Client: The target is an ASCH domain-containing protein from Micrococcales: MSPDVAPDAAAPADLTAAARLWRAYLDASGDPDGPWTVDRFAVTAAYATEIAAWVRTRGKRTTCDLVTSYLAGRGHVPEVGDRWVLVDGDGAPVHVLRTTHVRVGVLDDGDEAFALAEGDGSYDAWRAAHLDYLGELCVGRGEVFDPAATPVVLETFEVLASAPEQEPVPGQETGPGRVG

The starting minibinder is: ERRLFRLEIASPRELDIFAGWARRYRREKGRSDEDRRAFEEAVAAARDELEASGGEPVTAEFWL

Consultant: All structures and outcomes here are model predictions, and none has been tested by experiment.

Client: With the starting design as the reference, what does the binder change E8R do?

Consultant: E8, on the binder's first strand, lies against target E79, another negative side chain. The modelled interface deteriorates sharply. The arginine only grazes target V77 and V104, and binder F5 loses contact with target V77. No salt bridge replaces the apparent repulsion, and the change may unsettle the strand.

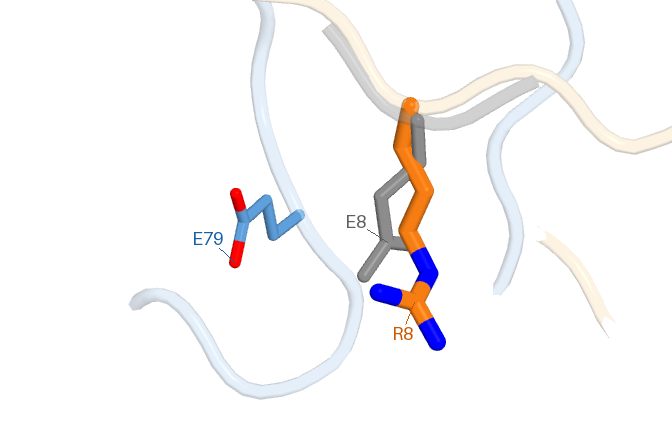
E8R is shown near target E79, with the old side chain gray, the new one orange and target residues blue. Dashes in these pictures mark polar contacts in a single prediction; the discussion ignores those that don't recur across predictions.

Client: What about R6G/R13E/R24E?

Consultant: Binder R6 pairs its backbone with target G75 and V77, touches H76 and forms a salt bridge with E79. On the binder's first helix, R13 bridges to target D109 near R103, while R24 skims target A149. The predicted effect is strongly negative, with no reliable placement of the binder. Lost charge pairs and a more flexible strand are plausible causes, but they cannot be separated.

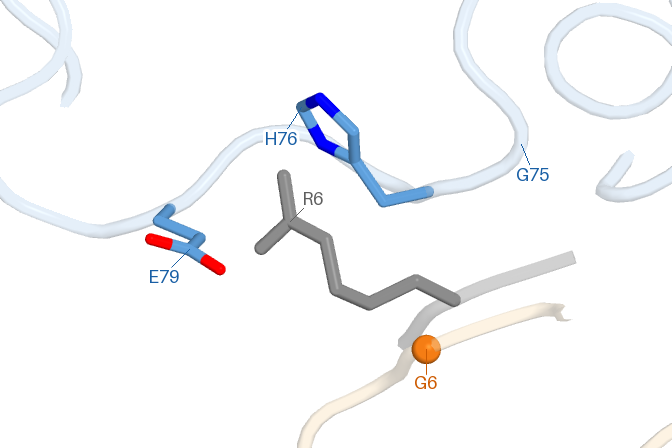
R6G is shown with target G75, H76 and E79.

Client: And F5Y/L7K/E8I, all on the first strand?

Consultant: Binder F5 nestles among target V67, Y70, L71 and G75 to V77. Binder L7 also touches V77, and E8 meets target E79. This variant is predicted to bind far more weakly, and its position is uncertain. A hydroxyl and a charge may suit this largely nonpolar patch poorly, though E8I could also contribute.

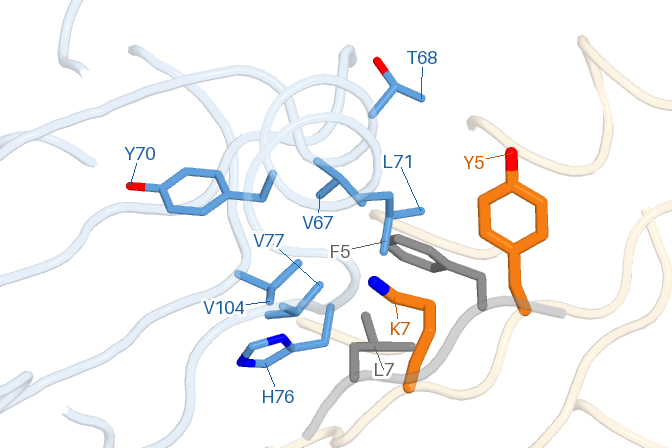
F5Y and L7K appear with target residues including V67, Y70, L71 and V77.

Client: How does R24E/R26M/K29E fare?

Consultant: Of these first-helix residues, R24 brushes target A149, and the others have no stable contact. The modelled interface deteriorates greatly, leaving no dependable binding arrangement. Direct contacts do not explain this, although the considerable shift toward negative charge might matter.

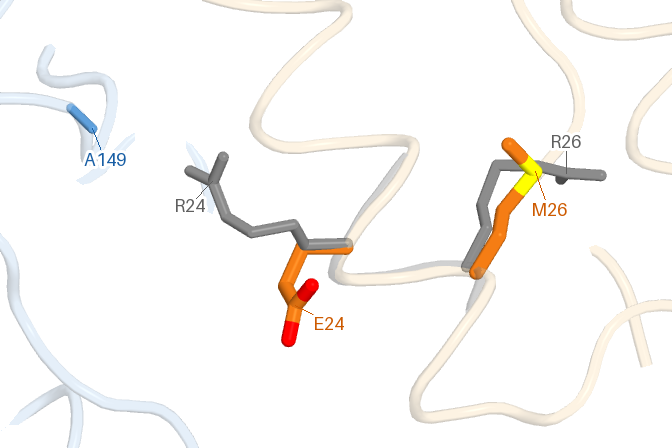
R24E and R26M are overlaid on the earlier design's pose, with target A149.

Client: What happens with P12L/W21T/L64V?

Consultant: Binder P12 has no regular partner, W21 rests on target T68 and P151, and L64, on the binder's second strand, touches target L71. The modelled interface improves, and this variant becomes the reference. L12 stays free, T21 keeps P151 and V64 keeps L71.

The binder also shifts. Its R3 trades hydrogen bonds to the backbone of target L71 and G73 for ones to Y70 and G75, its R6 settles against target E79, and its F5 leaves G75. Smaller side chains may permit this new seating, but no single change can take the credit.

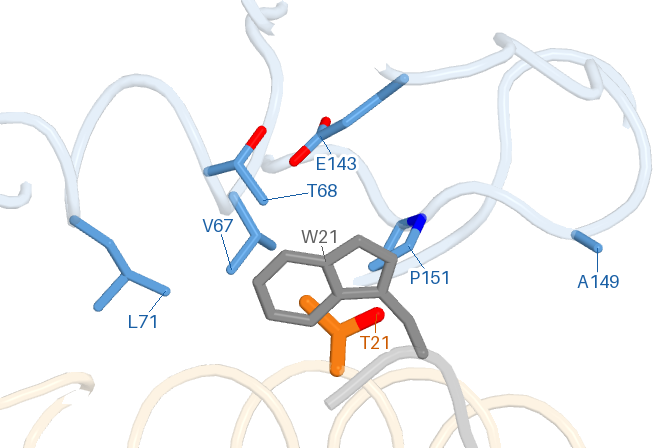
W21T is shown with target residues including T68, L71 and P151.

Client: What does E14R do on that reference?

Consultant: E14, on the binder's first helix, forms a salt bridge with target R103, touches G105 and lies near D109. The predicted effect is heavily negative, and the binder has no clear placement. A long, positive side chain may fit poorly near both target R103 and binder R13.

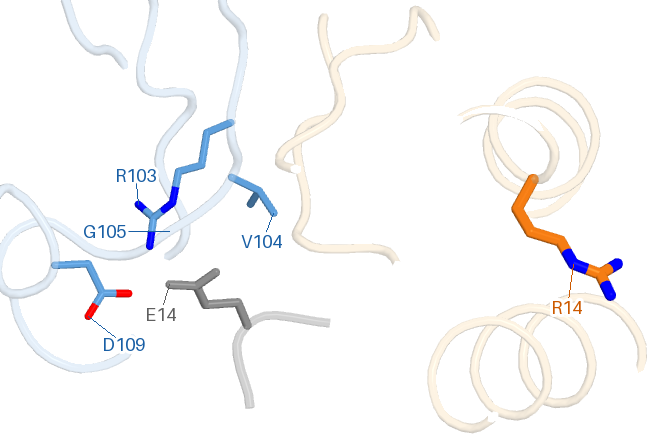
E14R is overlaid on the earlier design's pose, with target R103, V104, G105 and D109.

Client: And V64I?

Consultant: Binder V64 leans on target L71. The variant is predicted to bind much more weakly. Isoleucine still reaches L71, but binder F5 loses target V67, suggesting that even one added carbon here can disturb neighboring packing.

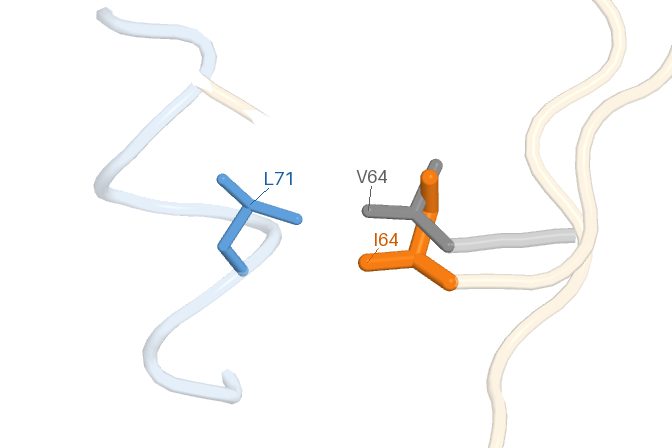
V64I is shown beside target L71.

Client: What about I9E?

Consultant: I9, on the binder's first strand, sits against target V104. The modelled interface deteriorates markedly. Glutamate finds no lasting partner, and binder F5, R6 and L7 lose their Y70 contact, E79 salt bridge and V102 contact on the target, respectively. F5 gains target V104, but like charges approach elsewhere. A charge beside this nonpolar surface probably displaces the strand.

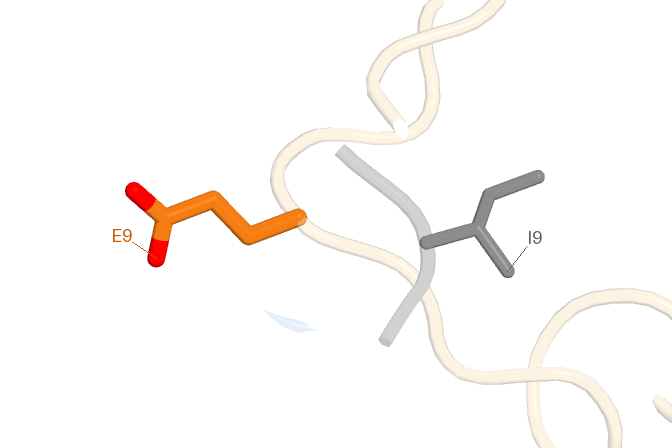
I9E is shown with the old binder laid onto the new pose and no target residue close enough to draw.

Client: How about A10P/E14R/E34D?

Consultant: A10, in a binder loop, just reaches target R103, the salt-bridge partner of binder E14. E34, on the second helix, has no consistent contact. The predicted effect is strongly negative, with no trustworthy pose. E14R was damaging alone, so it could account for this without help from the others.

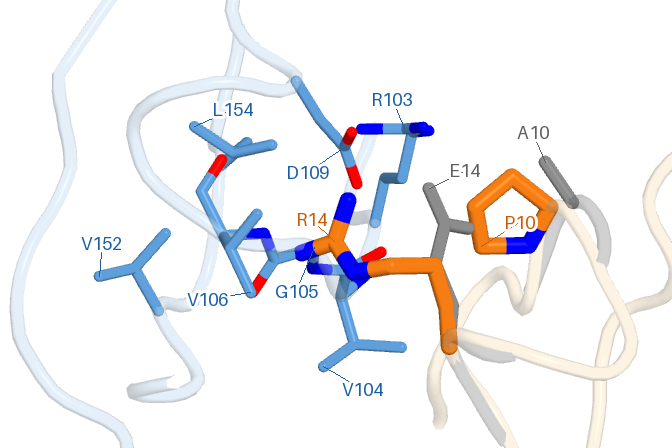
E14R and A10P are overlaid on the earlier design's pose, with target residues including R103, V104 and D109.

Client: And A10P by itself?

Consultant: The alanine again starts with only a glancing contact to target R103. This variant is predicted to bind more tightly and becomes the reference. Proline rests on target V104, and its rigid ring may steady the turn between strand and helix. Binder I9 loosens from V104, while binder E14 loses target G105 and its salt bridge with R103, so that bridge appears dispensable.

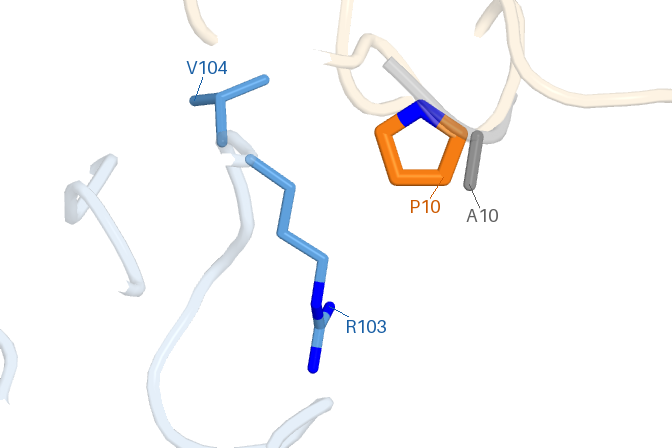
A10P is shown with target R103 and V104.

Client: With proline in place, what does E14R do?

Consultant: Binder E14 now touches target V104 and sits near the like-charged D109. The modelled interface deteriorates severely. The arginine contacts target G105 and V106 and bridges to D109, but binder R13 loses its own bridge there. Binder P10 and R3 also lose target V104 and V77, respectively. The new charge pair seems merely to replace an existing one, at a cost in packing.

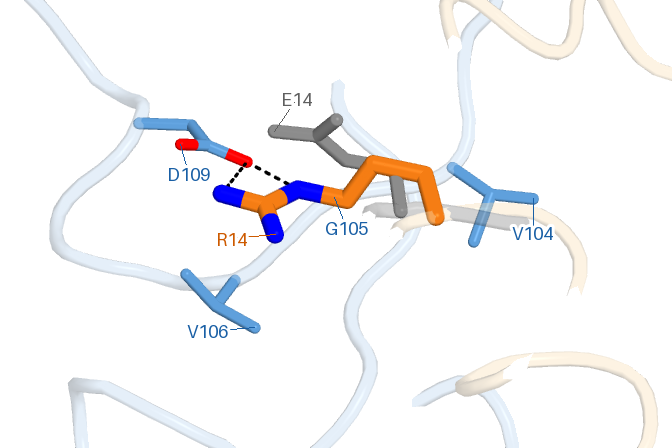
E14R is shown with target V104, G105, V106 and D109.

Client: What about L7F?

Consultant: Binder L7 lies on V102 and V104 of a target strand. The predicted effect is roughly neutral, so the reference stays. Phenylalanine keeps both and adds target R103. Binder I9 regains V104, while binder Y25 loses a hydrogen bond to the backbone of target L71, so gains and losses may cancel.

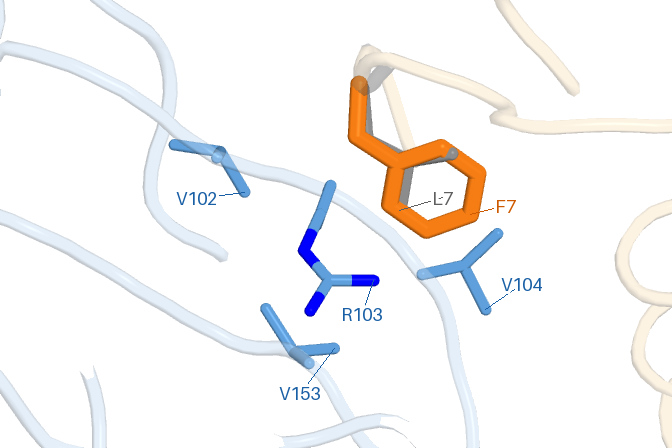
L7F is shown with target V102, R103, V104 and V153.

Client: And F18M?

Consultant: F18, on the binder's first helix, spans target V67 and V104. The variant is predicted to bind far more weakly, and no convincing pose emerges. Flexible methionine probably cannot replace the broad, rigid ring between those valines.

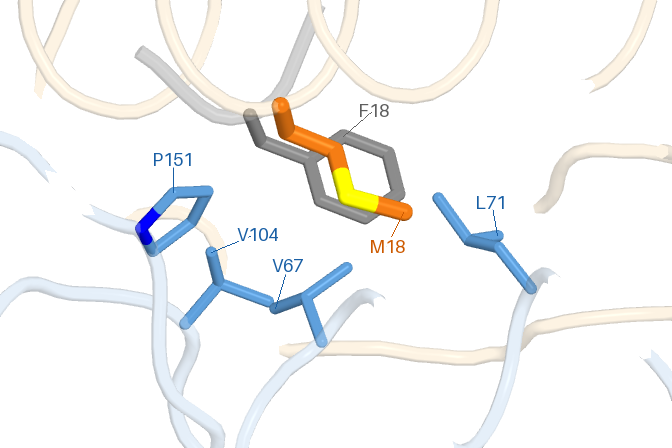
F18M is shown with target V67, L71, V104 and P151.

Client: How does L4Y compare?

Consultant: L4, on the binder's first strand, only skirts target V77 and E79. The modelled interface is about as good as before, and the change is not kept. Tyrosine lies against E79, but binder R3 loses V77, which looks like an even trade.

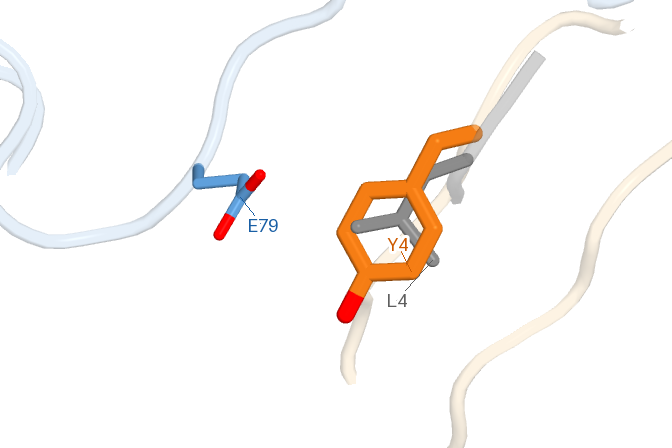
L4Y is shown beside target E79.

Client: What comes of combining L7F/E14R/E34D?

Consultant: Binder L7 touches target V102 and V104, binder E14 also touches V104, and E34 has no stable partner. The predicted effect is very negative. F7 adds target V153, and binder P10 and I17 gain target R103 and A149, respectively. R14 meets target G105 and V106 and again takes D109 from binder R13. The resemblance to E14R alone points to that change as the likely cause.

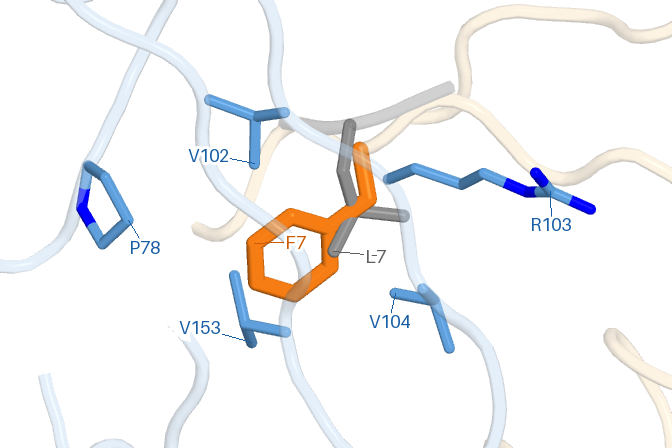
L7F is shown with target residues including V102, V104 and V153.

Client: And L4F/L7F/E14R?

Consultant: Binder L4 lightly brushes target V77 and E79, while binder L7 and E14 share target V104, with L7 also on V102. The modelled interface deteriorates greatly. F4 hardly reaches V77, F7 keeps only V104, and R14 contacts target V106 and D109. Binder R13 loses its bridge once more, and binder R3 and E8 lose packing against target V77 and H101, respectively. The added rings apparently cannot offset E14R.

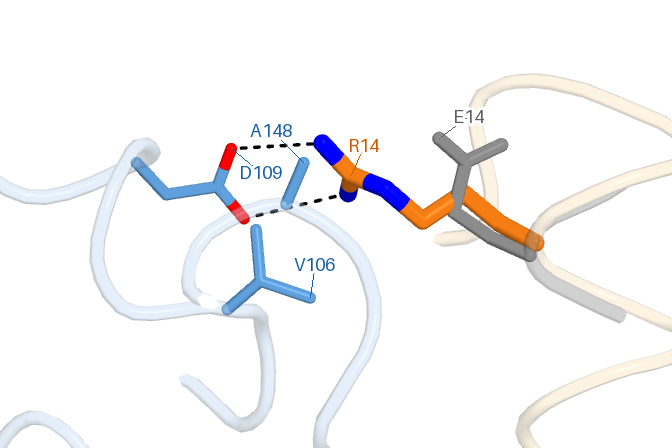
E14R is shown with target V106, D109 and A148, with the old binder laid onto the new pose.

Client: What about R3S/I9V/R24V?

Consultant: R3, on the binder's first strand, hydrogen-bonds to the backbone of target Y70 and G75 and rests on V77. Binder I9 and R24 only graze target V104 and T68, respectively. The variant is predicted to bind much more weakly. Serine scarcely reaches G75, and neither new valine holds a contact, though binder P10 gains target R103. Losing arginine's reach at position 3 is a plausible cause, but it is not isolated.

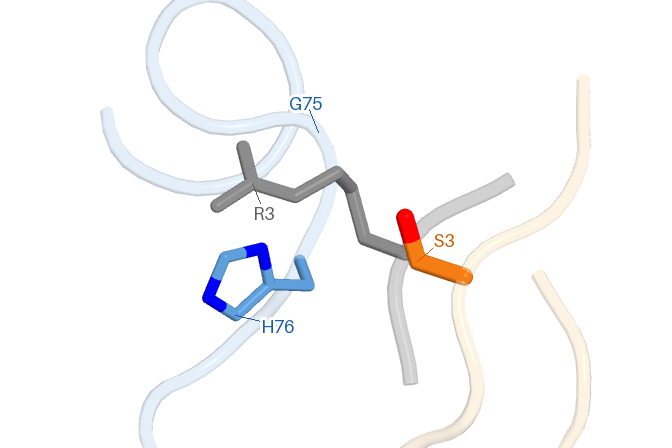
R3S is shown with target G75 and H76, with the old binder laid onto the new pose.

Client: And T21A?

Consultant: T21, on the binder's first helix, touches target P151. The predicted effect is negative. Alanine still touches P151, so the contacts do not explain the decline, though threonine may fill the space better.

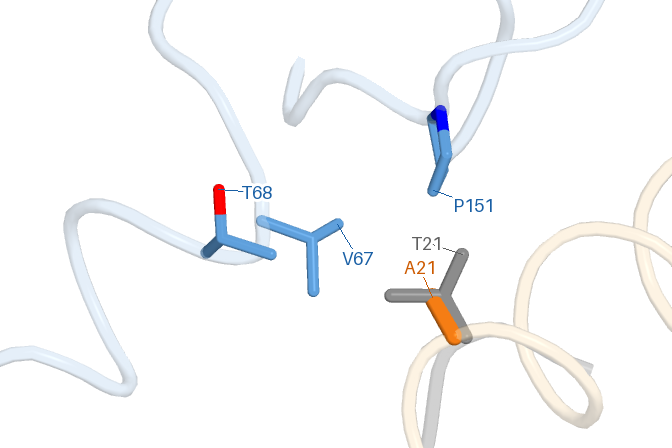
T21A is shown with target V67, T68 and P151.

Client: Which design is best overall?

Consultant: It is the reference carrying A10P/P12L/W21T/L64V. It has a confidently modelled interface and is predicted to bind far more tightly than the start.

Its sequence is: ERRLFRLEIPSLRELDIFAGTARRYRREKGRSDEDRRAFEEAVAAARDELEASGGEPVTAEFWV

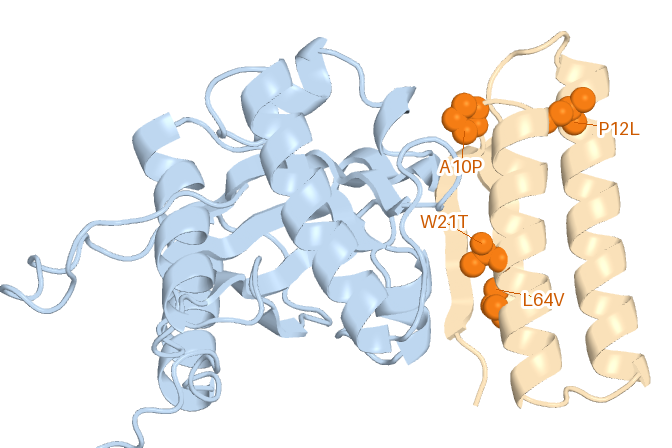
The final complex is shown with the target pale blue, the binder pale orange and side chains that differ from the start as orange spheres.

Client: What does this target want from a binder?

Consultant: The predictions favor nonpolar coverage of the target helix bearing V67, Y70 and L71 and the strand bearing V102 and V104. On the binder, that means phenylalanine at 5 and 18, leucine or phenylalanine at 7, and proline at 10, with I17 covering target V106 and P151. They favor modest side chains at 21 and 64, threonine over alanine and valine over isoleucine.

Polar contacts surround this core. Binder R3 and Y25 hydrogen-bond to the target backbone, and binder R6 and R13 form salt bridges with target E79 and D109. Binder E8 hydrogen-bonds to target H101 and pairs its backbone with target V102 and V104.

The predictions disfavor arginine in place of glutamate at binder positions 8 and 14, even where a nearby acid seems to invite it. They also argue against glutamate at 9 and methionine at 18, and suggest caution about stripping positive charge from the first helix.